Reading a nanobody interface with an RNA polymerase alpha domain

A tryptophan on a helix is the landmark of this site on the C-terminal domain of the RNA polymerase alpha chain from Thermomonospora echinospora. The site also offers a cluster of aspartates, a hydrophobic patch and a loop bearing histidines and an arginine.

Target sequence: MESQSPPLTRDCPLVCLTPSRRIINPLRHYLKGEGVHEPTVGDVLWLWQDDKLQDVRNLGPDAIKQIFTILMAAGLIHRHHNQG

Starting nanobody (VHH) sequence: QVQLQESGGGLVQPGGSLRLSCAASGTTISIHTMGWYRQAPGKERELVASINRYGLILYAESVEGRFTISRDNVKNTLYLQMNSLKPEDTAMYYCRDGRTDSWGQGTQVTVSS

Co-folded model of the target and the binder:
Amino acid sequence: MESQSPPLTRDCPLVCLTPSRRIINPLRHYLKGEGVHEPTVGDVLWLWQDDKLQDVRNLGPDAIKQIFTILMAAGLIHRHHNQG
Amino acid sequence: QVQLQESGGGLVQPGGSLRLSCAASGTTISIHTMGWYRQAPGKERELVASINRYGLILYAESVEGRFTISRDNVKNTLYLQMNSLKPEDTAMYYCRDGRTDSWGQGTQVTVSS
């Protein structure tokens, strides 16, 4: 099991998100089509904000859930905690 | 046609609280990524908080622990509870539907002694 010593940050290149080419390659391809040629983890958060992750071809629901799991583990996104 | 109407802004003392509301029509917020953004004079609009259809939330670092985004799917309304307000939170606050790229007209929050 490889460990990732440095924390995952928004400025880290996209490949920092995961070693899985099944996830990285569709994201890279989509972002290149959007004019982003050196994508970062922050660009994935932009896809989130624009509600475009489900638009990424060859990125299925399980891959999207894995992305969310990775981002939560890194502290970049959170489970909804305030239920009022 | 998507319409987003913010409310709940106002003048508040530092350390105070406000709750913003965004009533939505023409869209179903429970299945879109919804967000609050803010813009202070002379600054670019920045994300404050967003929530996706799965209930996963992204906060700006500057508001984490103080602000809480939530929604009422029956009322189709997005909320931002803002606690421990600081002068640097002063801005116009906007509701956004990320899927349709629709924006409200904004509600002003002013934190000043």

All structures and binding effects described here are computed predictions rather than measurements. Numbering is sequential along each chain and follows no antibody scheme.

At the start, the binder's CDR2 region meets that tryptophan, Trp48, along with target Phe68, Met72 and Ile77, and pairs its backbone with target His78 and His80. CDR1 and CDR3 face the target's acidic cluster of Asp50, Asp51 and Asp55. Each trial modifies the running best, initially this design, and is compared with it.

Trial 1. Leu56Ser with Gly98Arg scores far below the starting design. In CDR2, Leu56 lies against target Trp48, Phe68, Met72, Ile77 and Arg79, while Gly98 in CDR3 only grazes target Gln49, Asp50 and Asp51. The variant cannot be placed reliably on the target. Lost hydrophobic packing is a plausible cause, but either substitution could contribute, and neither is kept.

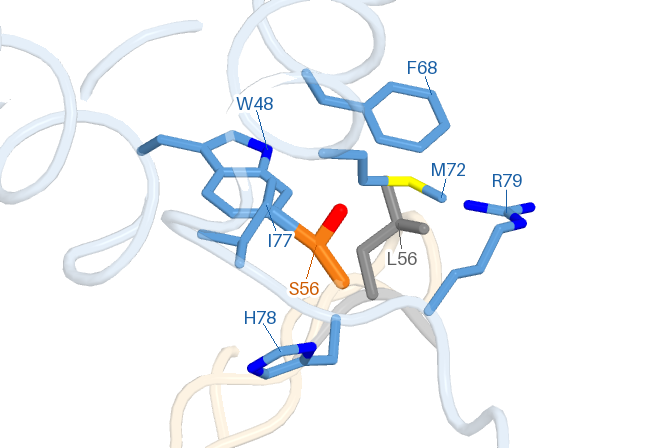
Leu56Ser is shown with the old side chain in gray, the new one in orange, and target residues including Trp48, Phe68, Met72 and Ile77 in blue. Only one of the repeated predictions is pictured each time, with dashes for its possible hydrogen bonds; a bond that most other predictions lack is treated as absent in the text.

Trial 2. Ile31Thr with Leu56Ile underperforms in silico and is dropped. Ile31 in CDR1 has only marginal contact with target Asp51, whereas Leu56 occupies the hydrophobic patch. Isoleucine branches closer to the backbone than leucine and might fit differently there. With paired substitutions and no dependable model of the new complex, that remains a conjecture.

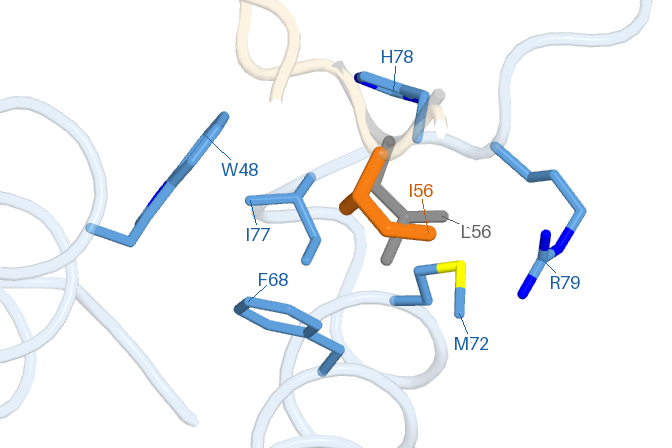
Leu56Ile is shown with target Trp48, Phe68, Met72 and Ile77.

Trial 3. Gly98Ala is predicted to bind more tightly and becomes the running best. Where glycine hardly reached the target, alanine rests against Asp50. Its methyl group probably fills a small gap and may stiffen CDR3. The gain comes despite lost packing between binder Thr33 and target Trp48, and between binder Leu58 and target Gln49.

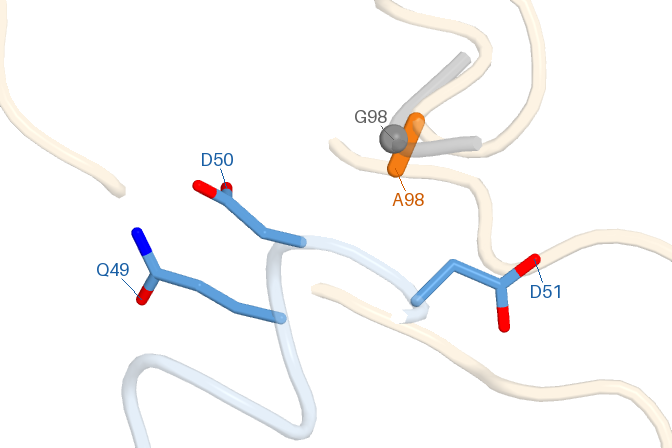
Gly98Ala appears beside target Gln49, Asp50 and Asp51.

Trial 4. Gly55Asn scores about level with the running best and is not adopted. Both residues at this CDR2 position form a main-chain hydrogen bond with the backbone of target His80. That bond needs no particular side chain, and the added amide finds no new partner.

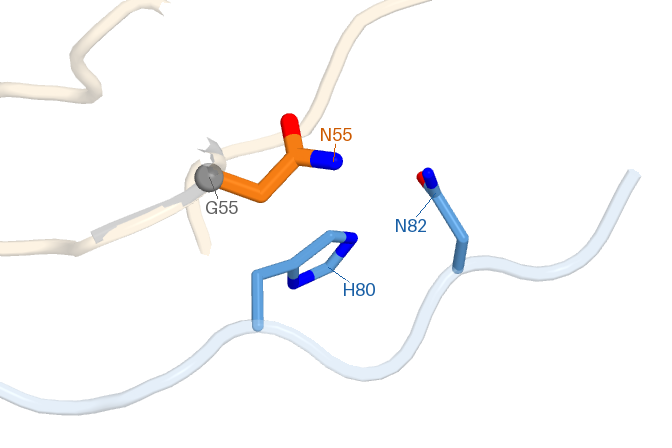
Gly55Asn is drawn with target His80 and Asn82.

Trial 5. With Ser50Val and Arg99Ser, predicted affinity is much lower, and both are discarded. Ser50 in CDR2 only brushes target Trp48 and Gln49. Arg99 in CDR3 leans on target Asp51, hydrogen-bonds to its backbone and forms a salt bridge with Asp55. No reliable binding geometry emerges. Serine lacks arginine's reach and charge, and valine might crowd its surroundings, but the effects cannot be separated.

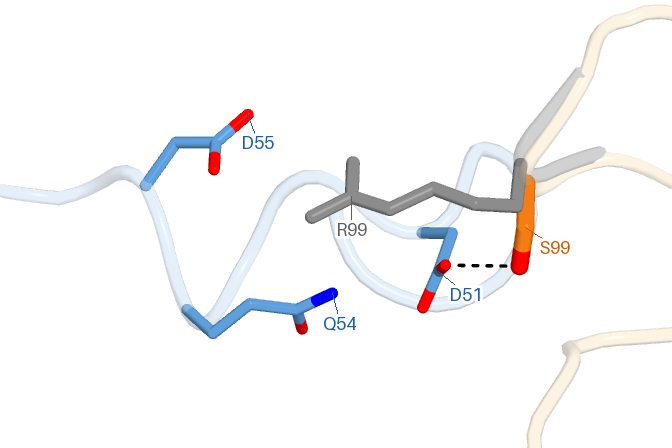
Arg99Ser is shown with target Asp51, Gln54 and Asp55.

Trial 6. Tyr54Pro is computed to be unfavorable, so tyrosine stays. Its ring in CDR2 lies against target Phe68, which proline scarcely reaches. The likely cost is lost aromatic packing, although proline also restricts the backbone and could distort the loop.

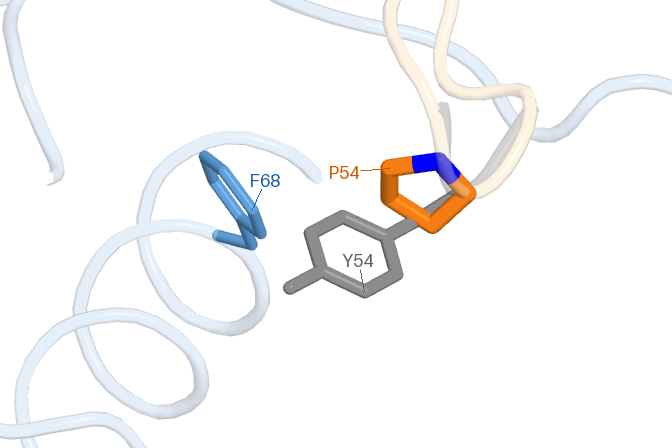
Tyr54Pro appears with target Phe68.

Trial 7. Leu56Ser alone is predicted to bind more weakly and is set aside. In the running best, leucine contacts target Phe68, Met72, Ile77 and Arg79, whereas serine meets only Trp48. A small polar side chain apparently covers this patch poorly. The steeper fall in trial 1 suggests that Gly98Arg added a penalty there, though the two trials start from different designs.

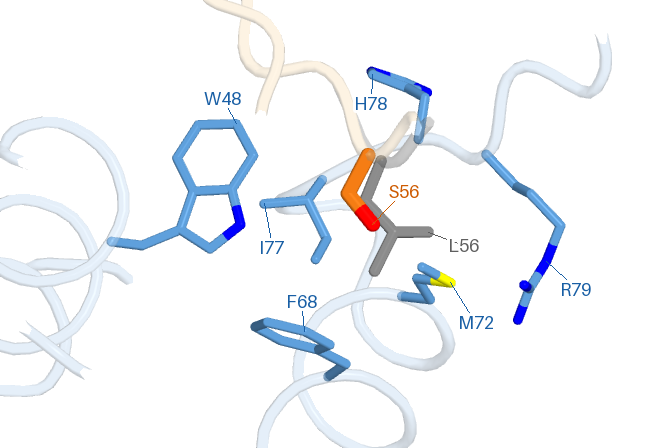
Leu56Ser is drawn with target Trp48, Phe68, Met72, Ile77 and Arg79.

Trial 8. Leu56Glu scores below the running best, and leucine is retained. Glutamate reaches target Trp48, Phe68, Met72 and Ile77 and forms a salt bridge with Arg79. Elsewhere, binder Thr33 gains a backbone hydrogen bond to target Asp51, while binder Ile51 loses its packing against target His80. Stripping water from a carboxylate among hydrophobic residues probably costs more than the salt bridge returns.

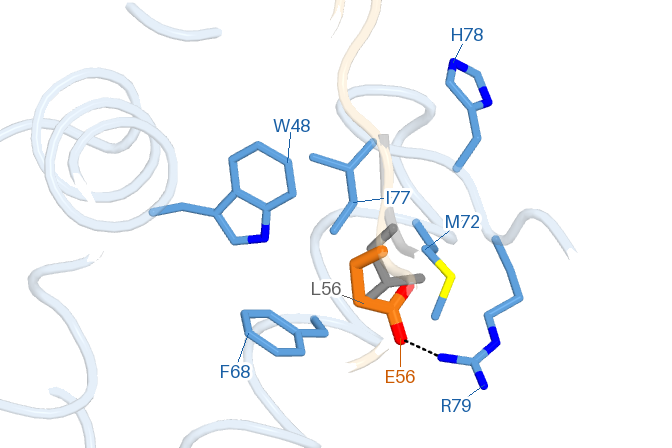
Leu56Glu is shown with target Trp48, Phe68, Met72, Ile77 and Arg79.

Trial 9. Ser50Gly outperforms the running best in silico and is carried forward. Serine and glycine both make only glancing contact with target Trp48 and Gln49, so the contacts do not explain the gain. Removing the side chain may let neighboring CDR2 residues settle more comfortably.

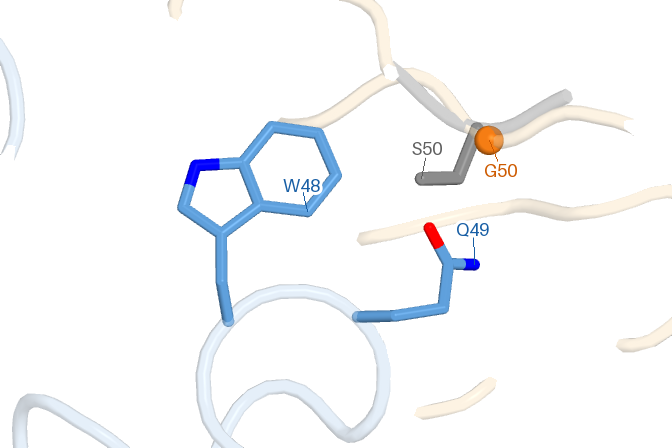
Ser50Gly appears near target Trp48 and Gln49.

Trial 10. Thr33Ser is predicted to bind far more weakly and is rejected. This CDR1 threonine presses against target Gln49 and Asp51 and hydrogen-bonds to the latter. Serine keeps the Asp51 contacts but trades packing on Gln49 for a bond to its backbone. Binder Ile57 gains contact with target His78, while binder Arg99 loses its salt bridge to target Asp55. Threonine's methyl group may help position this whole polar network.

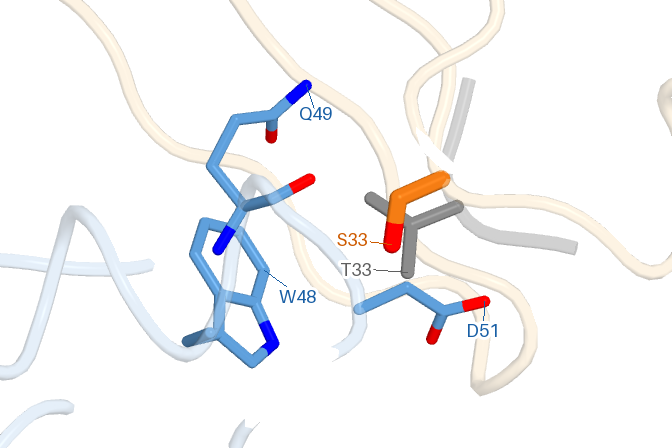
Thr33Ser is drawn with target Trp48, Gln49 and Asp51.

Trial 11. With Ile57Tyr, predicted affinity is higher, giving a new running best. This CDR2 position keeps its backbone pairing with target His78, and its packing spreads from His80 alone to His78, Arg79 and His80. A broad aromatic ring suits the flat faces of histidine and arginine, which may contribute to the gain.

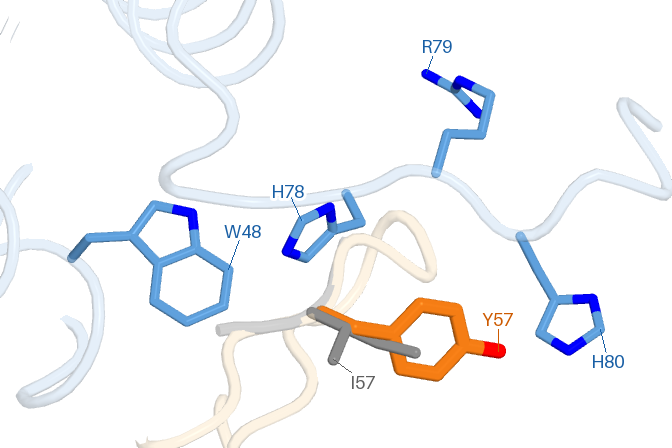
Ile57Tyr is shown with target His78, Arg79 and His80.

Trial 12. Tyr57Gln leaves predicted affinity essentially unchanged, and tyrosine stays. Glutamine preserves the backbone bond to target His78 but gives up the ring's packing, while binder Tyr59 comes to rest against His78. That new contact may compensate. In any case, an aromatic ring at position 57 does not appear essential.

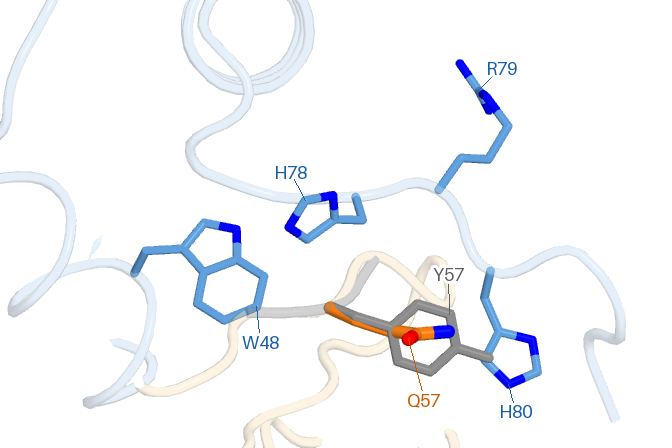
Tyr57Gln appears with target His78, Arg79 and His80.

Trial 13. Arg96Leu is computed to be strongly unfavorable and is not kept. Arg96 in CDR3 forms a salt bridge with target Asp50, which uncharged leucine cannot do, and the variant has no trustworthy placement. Because this substitution stands alone, it points to arginine, and probably its charge pairing, as important here.

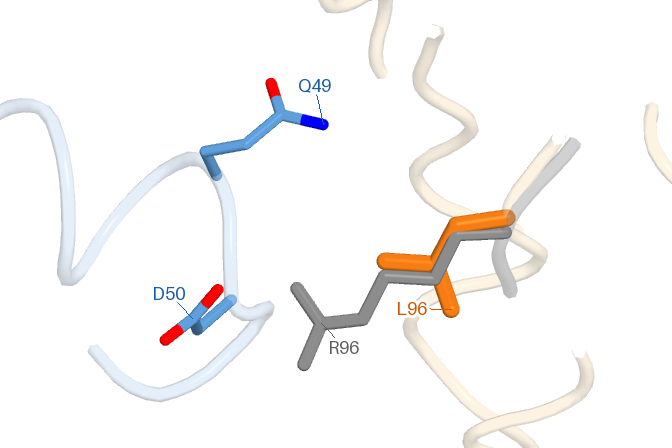
Arg96Leu is drawn with target Gln49 and Asp50.

Trial 14. Thr33Arg with Arg96Leu scores far below the running best and is discarded. The pair removes both the threonine fitted against target Gln49 and Asp51 and the arginine paired with target Asp50. The new complex is too uncertain to show contacts, but supplying a positive charge at position 33 does not rescue the loss of Arg96.

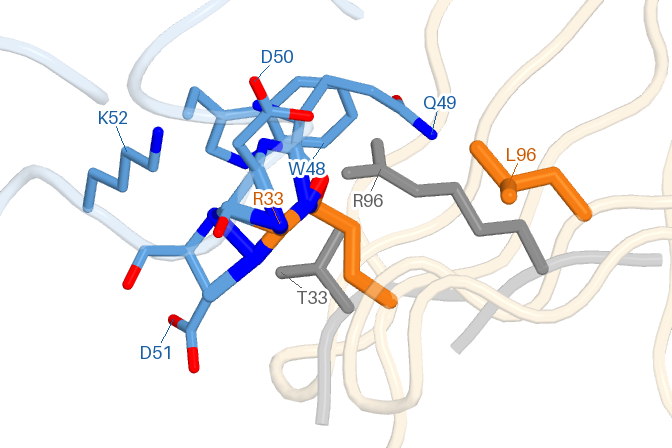
Thr33Arg and Arg96Leu are shown with target Trp48, Gln49, Asp50 and Asp51.

Trial 15. Gly55Asn with Tyr59Gly is predicted to bind more tightly, and both CDR2 substitutions join the running best. Gly55 by now only skims target His78 and His80, and asparagine adds equally faint contacts with Arg79 and Gln83. Tyr59 grazes target Arg10, whereas glycine makes no lasting contact. In the binder's framework, Ile69 gains a backbone hydrogen bond to target His80, and Glu64 loses its bond to target His78. The binder may sit differently against this loop, but neither substitution can be credited alone.

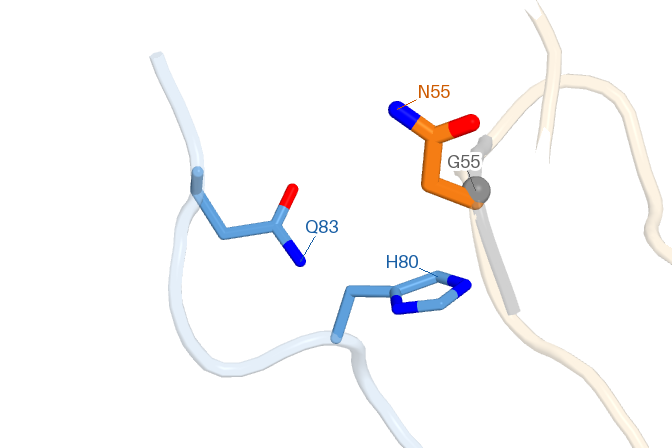
Gly55Asn appears with target His80 and Gln83.

Trial 16. Tyr54Phe scores on a par with the running best, so tyrosine remains. Either ring rests against target Phe68. Read alongside the proline in trial 6, this suggests that the ring is the useful part and the hydroxyl adds little.

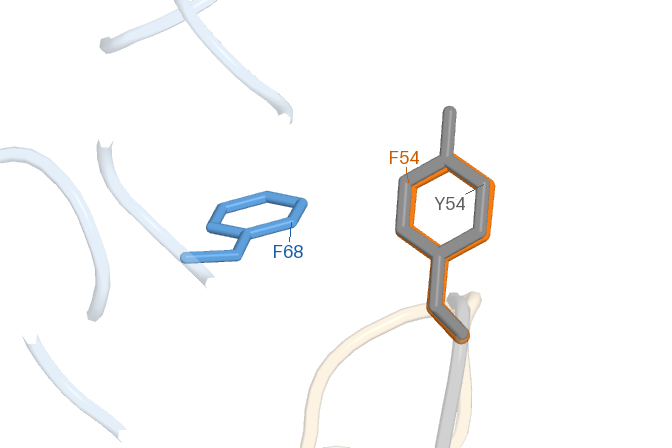
Tyr54Phe is drawn with target Phe68.

Trial 17. Tyr57Phe with Arg99Val underperforms by a wide margin in silico and is dropped. Phenylalanine retains tyrosine's contacts with target His78, Arg79 and His80. Valine still touches target Asp51 but loses arginine's hydrogen bond and its salt bridges, which now involve both Asp51 and Asp55. Binder Thr33 also loses a backbone bond to Asp51. These changes make Arg99Val the likelier cause, although it is not tested alone.

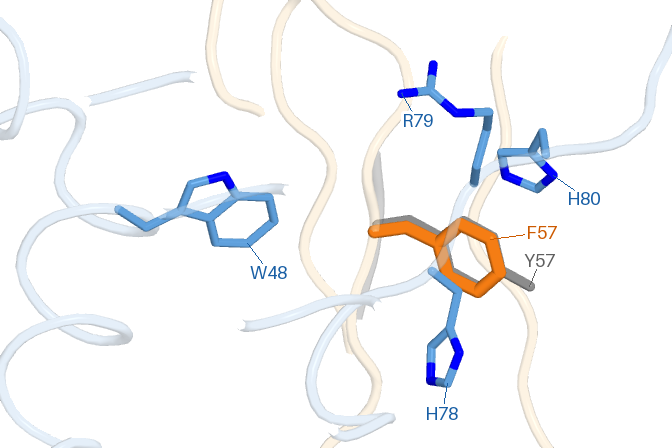
Tyr57Phe is shown with target His78, Arg79 and His80.

Trial 18. With Asn52Gln, predicted affinity is much lower, so asparagine is retained. Both CDR2 residues lie against target Trp48, and glutamine adds hydrogen bonds to its side chain and backbone. Binder Tyr54 gains a backbone bond to target Arg79 but loses its packing on Phe68. Binder Leu56 no longer packs against target Ile77, and binder Thr33 loses its backbone bond to target Asp51. The extra methylene seems to buy hydrogen bonds at the expense of the surrounding fit.

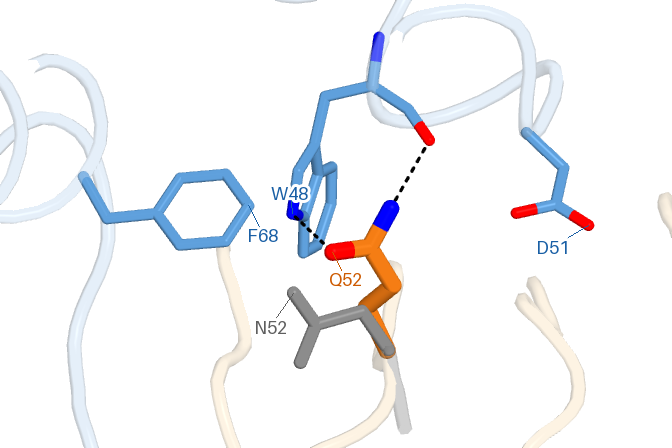
Asn52Gln appears with target Trp48, Asp51 and Phe68.

The overall best design is the one from trial 15, carrying Ser50Gly, Gly55Asn, Ile57Tyr, Tyr59Gly and Gly98Ala. Its predicted affinity is far higher than that of the starting nanobody, and its interface is modelled with confidence.

Final sequence: QVQLQESGGGLVQPGGSLRLSCAASGTTISIHTMGWYRQAPGKERELVAGINRYNLYLGAESVEGRFTISRDNVKNTLYLQMNSLKPEDTAMYYCRDARTDSWGQGTQVTVSS

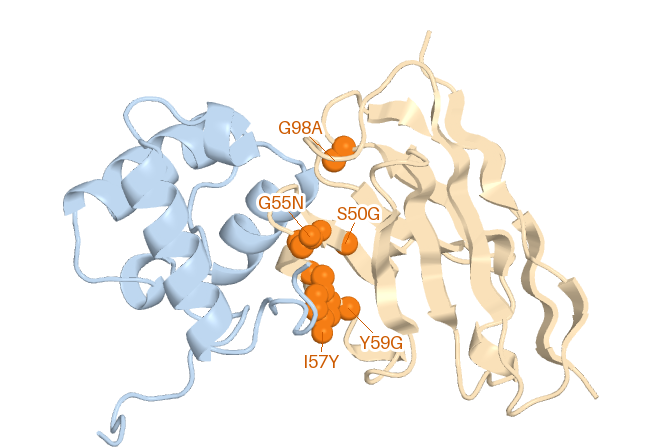
The whole final complex shows the target in pale blue and the binder in pale orange, with side chains that differ from the start as orange spheres.

Against the target's acidic cluster, the predictions favor long, positively charged binder side chains: Arg96 for Asp50, and Arg99 for Asp51 and Asp55. The evidence is direct for Arg96 and rests on paired substitutions for Arg99. Alongside them, binder position 33 does much better with threonine than serine, and position 98 does better with alanine than glycine.

Around target Trp48 and the hydrophobic patch, the predictions favor a binder with a compact asparagine at 52, an aromatic ring at 54 and leucine at 56. Binder Leu58 also packs here but is untested. Along the target's histidine loop, binder position 57 pairs through its backbone and accepts tyrosine or glutamine. Glycine at 50 and the combination of Asn55 with Gly59 are also favored, despite little direct contact.

The changes to avoid, by these predictions, are removing either interface arginine in CDR3, putting a small polar or acidic residue at 56, placing proline at 54, trimming Thr33 and lengthening Asn52. An added hydrogen bond or salt bridge is no assurance of higher predicted affinity when it disturbs the neighboring fit.